A protein surface rich in charged side chains is an awkward thing to bind. Each charge is comfortable in water, so a binder that covers it must offer a partner in return, while finding what nonpolar surface it can in between. That is the problem posed by a largely helical site on the cytochrome c oxidase copper chaperone of a flowering plant (Mesangiospermae).

The target sequence is: MGNSTSVKTEASDSAEQPAAPAPAPETKPKKKICCACPDTKKLRDDCIVQNGEDACGKFIEAHLQCLRAEGFNV

The starting binder is a nanobody of 115 residues: EVQLVESGGGLVQTGDSLRLSCAASGSLAGADILAWFRQAPGKQRELVARVRDDDSISYADFAKVRFTISRDTAKQTVYLQMSSLRPEDTAVYYCAVIRSERLYWGQGTQVTVSS

Computed backbone of the complex, before any changes:
């Protein structure tokens, strides 16, 4: 069971991020680490281009957390 | 480890066109964003245009009609085509690359538009 976040009773959290460590469903993390987690990567990169890397620590950390959930050792 | 060299700047007149080039002397493999910025005297540096590694492009409002960003992936070069230049476009134009959460800058090229 991914997490007990299912306790969120309202807000349709079609929030894609959580649902699933659905482990996939299959063996897809076949991308290299540079290319995994495209959604958090785009947010990190957009923040950096707009604000400089020093202002984007939260987005950098969010991307790292996504990579860890995908099985990368970071 | 990535060095960026801008070229193509200069003094031009209102209404002229100018193409800026940015060549990388290192590898742009894995670059996440290629971008142009500009900074006019006494103003903050501002994004002009950027292209992501999936080829999506975004422009600042002042650039949407008059400027075009493009790249030649074989030559590791990004371009900024500027048309209908006006005096308020006078600035130092910087090429920038994001790779692995680091932002790399060129030295900038001066564009001066006289009336």
């Amino acid at each position: 069971m991914g997490n007990s976040t299912s306790v969120k009773t309202e807000a349709s959290d079609s929030a894609e991020q959580p649902a699933a460590p659905a482990p996939a469903p299959e063996t897809k993390p076949k991308k290299k680490i540079c290319c995994a987690c495209p959604d958090t990567k785009k947010l990190r990169d957009d923040c950096i281009v707009q604000n400089g890397e020093d202002a984007c620590g939260k987005f950098i950390e969010a991307h790292l957390q996504c990579l860890r959930a995908e099985g990368f050792n970071v | 480890e990535v060095q960026l060299v801008e070229s193509g700047g200069g003094l031009v007149q209102t209404g002229d066109s100018l193409r800026l080039s940015c060549a990388a002397s290192g590898s742009l493999a894995g670059a996440d964003i290629l971008a142009w910025f500009r900074q006019a005297p006494g103003k903050q540096r501002e994004l002009v245009a950027r292209v992501r590694d999936d080829d999506s492009i975004s422009y600042a409002d002042f650039a949407k009609v008059r400027f075009t960003i493009s790249r030649d992936t074989a030559k590791q070069t990004v371009y900024l085509q500027m048309s209908s230049l006006r005096p308020e476009d006078t600035a130092v134009y910087y090429c920038a690359v994001i790779r692995s959460e680091r932002l790399y800058w060129g030295q900038g090229t001066q564009v001066t538009v006289s009336s």

Residues are numbered sequentially along each chain, without an antibody numbering scheme. Every structure here is a prediction, and every verdict on binding is computed from those structures rather than measured. Each candidate is made from the best design so far, called the template, and compared with it. Mutations are always in the binder.

The first candidate is R52->K + D53->A, in CDR2. The starting design has no reliable placement on the target, so neither old residue has known contacts. The predicted effect is negative. The candidate's placement is uncertain too, and we cannot tell whether exchanging a positive side chain or removing a negative one is responsible. The starting design remains the template.

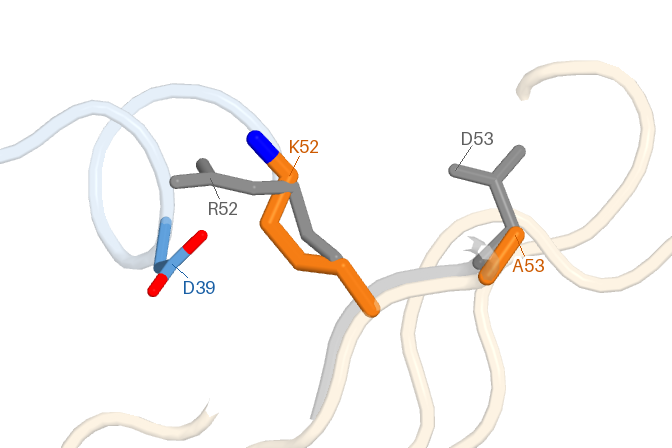
R52->K + D53->A near target D39, with the old binder laid onto the new pose; in the close-ups, old side chains are gray, new ones orange and target residues blue. Only one of the repeated predictions is pictured each time, with dashes for its possible hydrogen bonds; some don't hold up in repeat predictions, and the text doesn't count them.

Next comes A31->V, which enlarges a CDR1 residue with no established partner. Computed binding stays about the same. There is still no dependable pose in which to examine the added methyl groups, and the mutation is not kept.

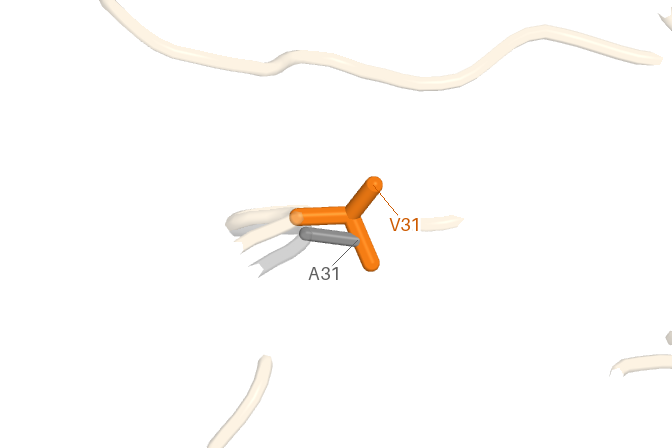
A31->V, with the old binder laid onto the new pose and no target residue close enough to draw.

A35->I puts a branched side chain at the end of CDR1, where the alanine's contacts are likewise unknown. The calculation disfavors it. Isoleucine may be too bulky here, although without a trustworthy pose that is only a guess.

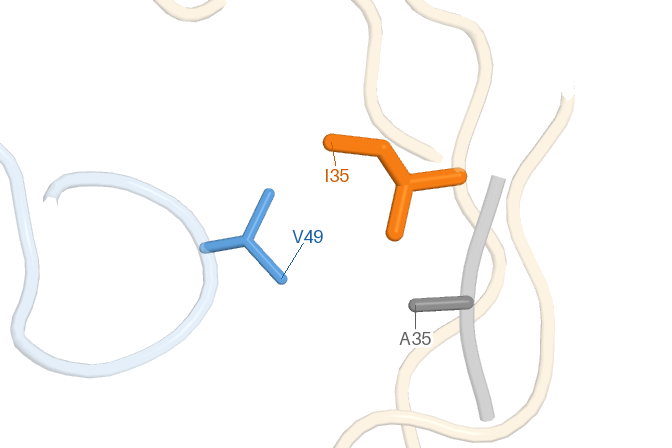
A35->I, shown with target V49.

D32->L + L103->F replaces a CDR1 charge with a hydrocarbon and makes a CDR3 residue aromatic; neither original has an assignable contact. The modelled interface deteriorates. Extra hydrophobic surface has not produced a definite pose, and the two mutations cannot be judged separately.

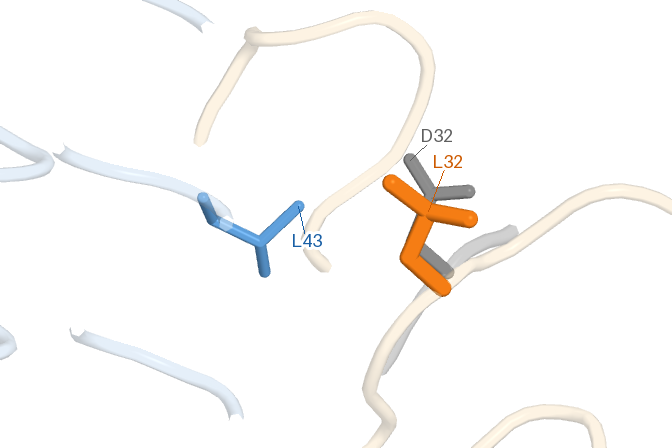
D32->L near target L43, with the old binder laid onto the new pose.

R52->H + S58->A changes two CDR2 residues, again with no known contacts to lose. This pair is predicted to stabilize the complex, and it becomes the template. The binder now has a defined pose, in which H52 rests against target K42 and hydrogen-bonds to target D46, while A58 makes no consistent contact. A compact, mostly neutral histidine plausibly fits between those opposite charges better than arginine, which could repel the lysine. Still, A58 arrives with it and may help indirectly.

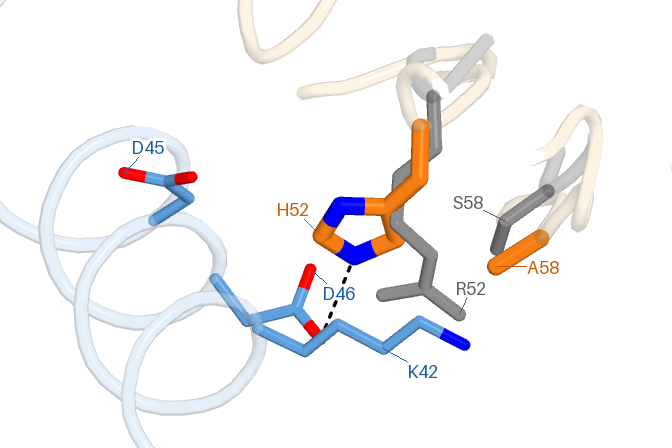
R52->H + S58->A, shown with target K42, D45 and D46.

In this template, R102 of CDR3 forms a salt bridge with target E53, and the next candidate is R102->Y. Computed binding goes down. The model no longer places the binder with confidence, probably because tyrosine can donate a hydrogen bond but cannot balance the glutamate's charge. R102 stays.

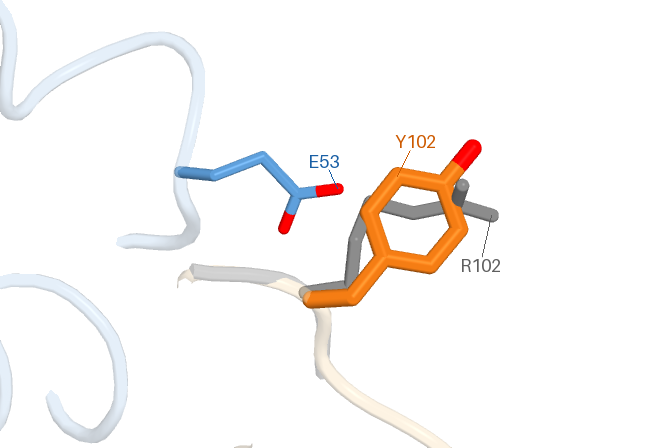
R102->Y beside target E53, with the candidate laid onto the template's pose.

I33->L exchanges one isomer for another at a CDR1 position that lies against target D45 and V49. The modelled interface improves greatly, and L33 is carried forward. Leucine touches the same residues; elsewhere, binder D54 comes to rest on target K42, and binder D32 loses its packing against target D45. The contacts alone do not explain so large a gain. Moving the branch point one carbon away from the backbone may let the surfaces settle together more comfortably.

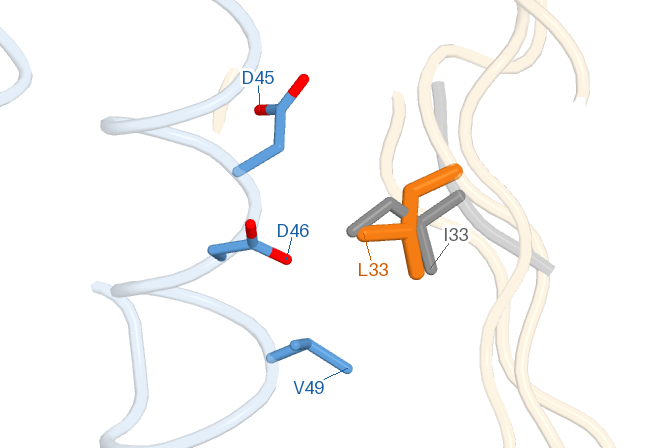
I33->L, shown with target D45, D46 and V49.

A35->L + R50->E enlarges an alanine that only grazes target V49 and reverses the charge of a CDR2 arginine paired with target D46. The predicted effect is strongly negative. No reliable pose survives. A glutamate facing an aspartate would turn attraction into repulsion, but the leucine could also crowd the interface, so the cause is unresolved. The template stands.

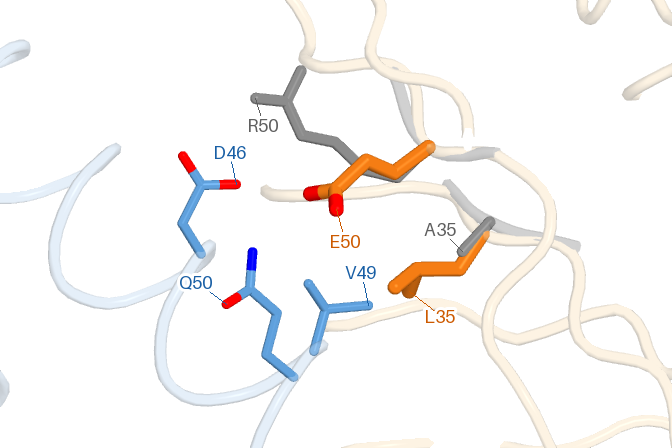
A35->L + R50->E near target D46, V49 and Q50, with the candidate laid onto the template's pose.

A35->V + E101->H makes a smaller addition at the same alanine beside target V49. It also replaces a CDR3 glutamate that forms a salt bridge with target R44 and packs against R44, I48 and I60. The calculation heavily disfavors the pair, and the binder's placement becomes uncertain. A rigid ring may fit poorly where the glutamate lay. However, isoleucine, leucine and valine at position 35 have now all appeared in poorer candidates, so crowding there is also plausible. Neither mutation is kept.

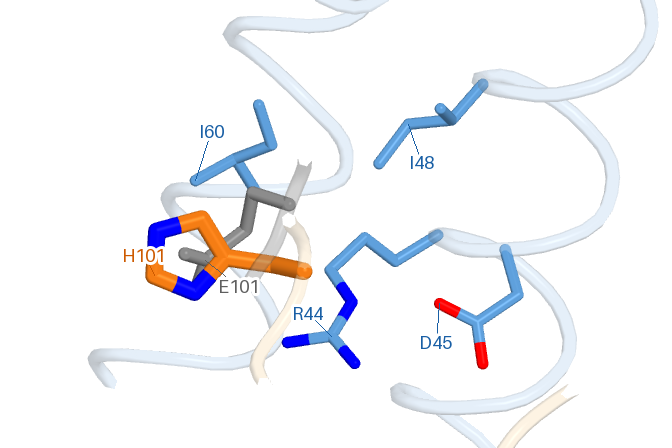
E101->H, shown with target R44, D45, I48 and I60.

L103->Y alters a CDR3 residue whose backbone hydrogen-bonds to target E53. Computed binding drops sharply, and the pose is no longer dependable. Tyrosine has the same backbone groups as leucine, so the trouble presumably lies in its larger, polar-tipped ring, which may push the loop out of position. A residue that binds through its backbone can still be sensitive to its side chain. L103 remains.

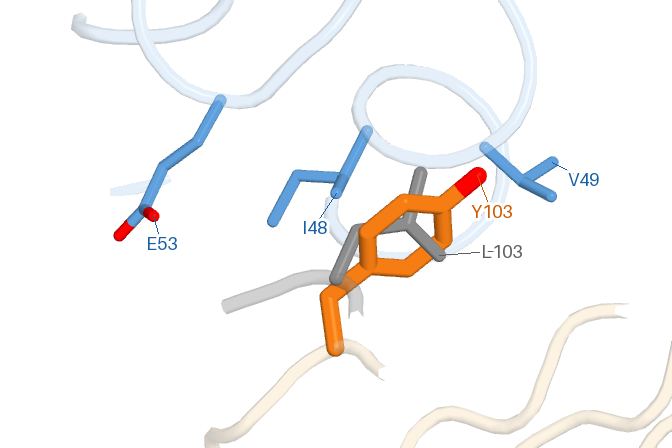
L103->Y, shown with target I48, V49 and E53.

R50->A + E101->D removes the arginine that pairs with target D46 and shortens the glutamate that reaches target R44, I48 and I60. The pair is predicted to destabilize the complex severely. With no convincing pose to inspect, we can only infer that losing the D46 salt bridge, pulling back the carboxylate at 101, or both, is costly. Both candidates lacking R50 fare badly, though each carries a second mutation. The template is unchanged.

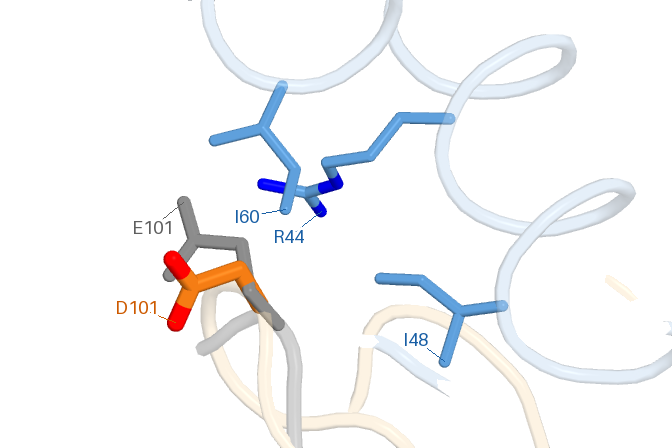
E101->D, shown with target R44, I48 and I60.

I98->R introduces a charge in CDR3 where isoleucine sits against target D45, I48 and V49. The modelled interface deteriorates badly. The binder loses its defined placement, which suggests that a long, charged side chain is a poor substitute for compact nonpolar packing, even with an aspartate nearby.

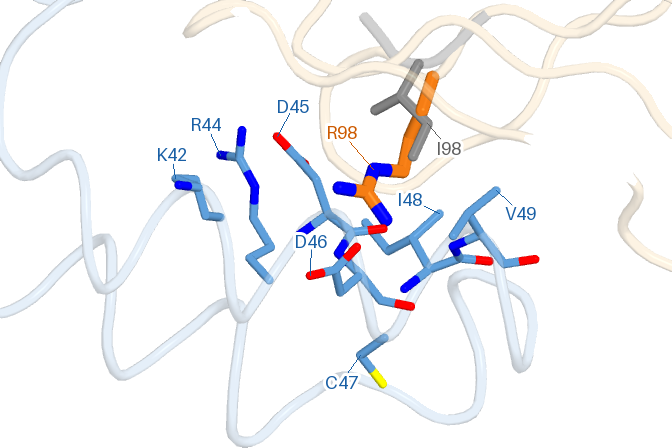
I98->R near target K42, R44, D45, D46, C47, I48 and V49, with the candidate laid onto the template's pose.

I98->K offers a slimmer positive side chain in place of that same isoleucine on target D45, I48 and V49. Here too the predicted effect is strongly negative, but there is a pose to read. K98 packs against target D45 and forms a salt bridge with it, yet it abandons I48 and V49 and approaches the like charge of target R44. The binder also loses the salt bridges from D32 to target R44 and from D53 to target K41, along with D54's packing on target K42. The new ion pair evidently fails to repay all this, and the template keeps I98.

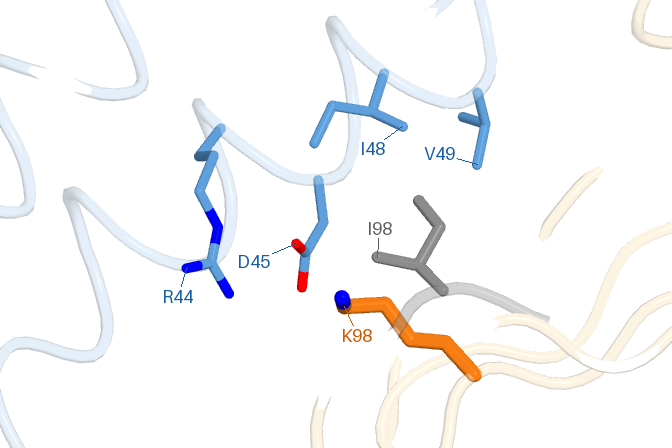
I98->K, shown with target R44, D45, I48 and V49.

I98->V + E101->N trims the isoleucine on target D45, I48 and V49, and replaces the glutamate on target R44, I48 and I60 with a shorter, neutral amide. Computed binding goes up, making this the new template. V98 keeps the isoleucine's partners. N101 hydrogen-bonds to R44 and packs against R44 and I60, giving up the salt bridge and the I48 contact. Binder L103 gains packing on target V49, while binder D32 stops packing on target K41. Smaller side chains may let CDR3 sit closer, and an amide should cost less to shield from water than a carboxylate. Neither mutation is tested alone, so the credit belongs to the pair.

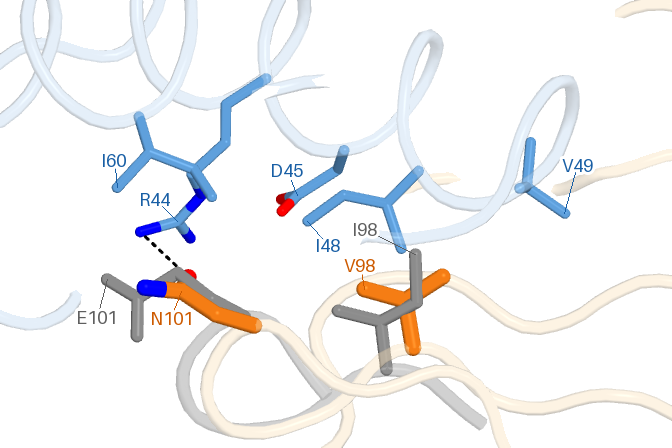
I98->V + E101->N, shown with target R44, D45, I48, V49 and I60.

S56->T adds a methyl group to a CDR2 serine that just brushes target K42. The calculation is essentially indifferent. Threonine makes the same glancing contact, as one might expect at the rim of an interface, and the template retains serine.

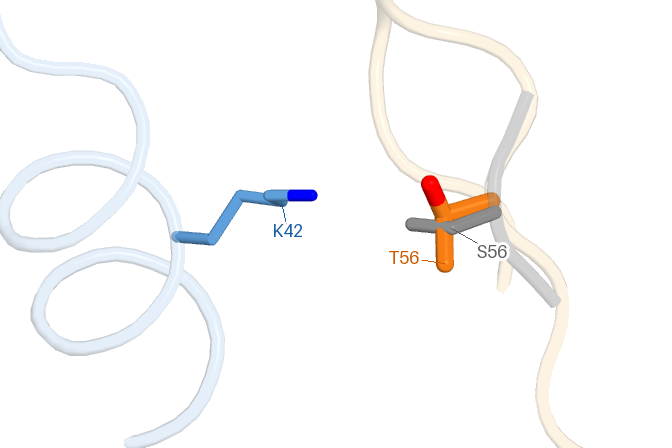
S56->T, shown with target K42.

A31->V + S56->T combines that mutation at the edge of target K42 with one at an alanine that has no persistent target contact. The modelled interface is no better and no worse. V31 finds no partner, T56 now hydrogen-bonds to K42, and binder V98 loses its packing on target D45. These shifts may cancel, or an exposed hydrogen bond may simply be worth little when water can make it equally well. The pair is not adopted.

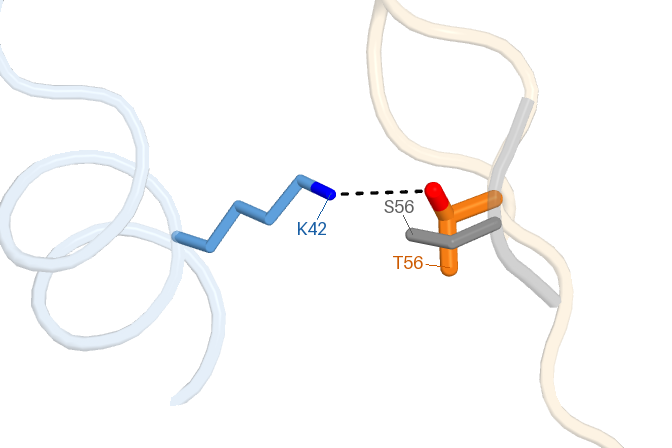
S56->T in the double mutant, shown with target K42.

R99->L removes a CDR3 charge that has no regular contact with the target. The predicted effect is negligible, and the template stands. Leucine does not engage the target either, so this position probably faces away from the site, despite lying next to V98.

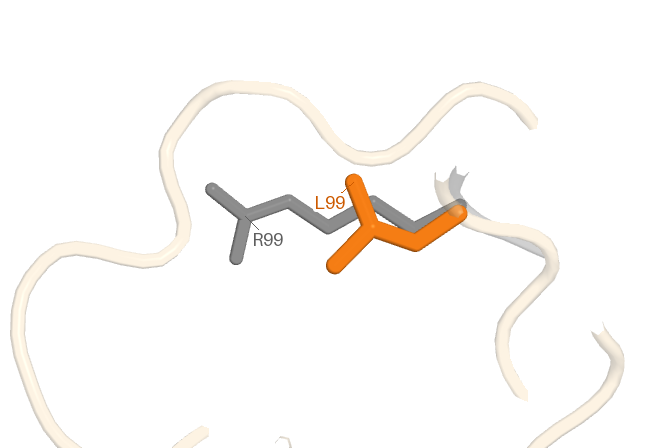
R99->L, with no target residue close enough to draw.

The best design overall is therefore the template carrying I33->L + R52->H + S58->A + I98->V + E101->N. Its computed binding is far better than that of the start, and its interface is predicted with confidence.

Its sequence is: EVQLVESGGGLVQTGDSLRLSCAASGSLAGADLLAWFRQAPGKQRELVARVHDDDSIAYADFAKVRFTISRDTAKQTVYLQMSSLRPEDTAVYYCAVVRSNRLYWGQGTQVTVSS

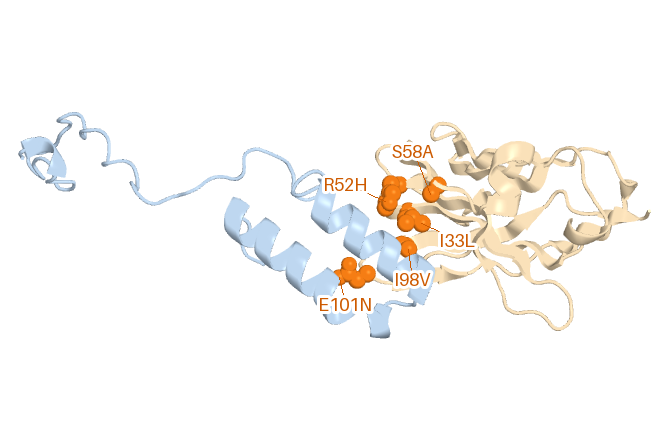
The whole final complex, with the target pale blue, the binder pale orange and the side chains that differ from the start as orange spheres.

For this target, the predictions favor a snug nonpolar center surrounded by matched polar groups. Binder L33, V98 and L103, together with framework F37, gather around target V49; V98 also covers target I48, and both L33 and V98 lie against target D45. Positions 33, 98 and 103 are best served by aliphatic side chains, and shape matters, as the preference for leucine over isoleucine at 33 shows.

Around that center, the models pair binder R50 with target D46 and binder R102 with target E53, which also hydrogen-bonds to the backbone of L103. The target's basic residues meet binder aspartates: D32 pairs with K41 and R44 despite the nearby like charge of target D45, D53 pairs with K41, and D54 with K42. Where the target presents mixed chemistry, the favored design uses compact, neutral hydrogen-bonding residues, with H52 at target K42 and D46, and N101 at target R44 and I60.

The calculations argue against a positive charge at 98 and against tyrosine at 102 or 103. Less directly, they discourage enlarging A35 or giving up R50. The mutations tried at 31, 56 and 99 make little predicted difference, so the positions to attend to are those that fit around target V49 and answer the charges beside it.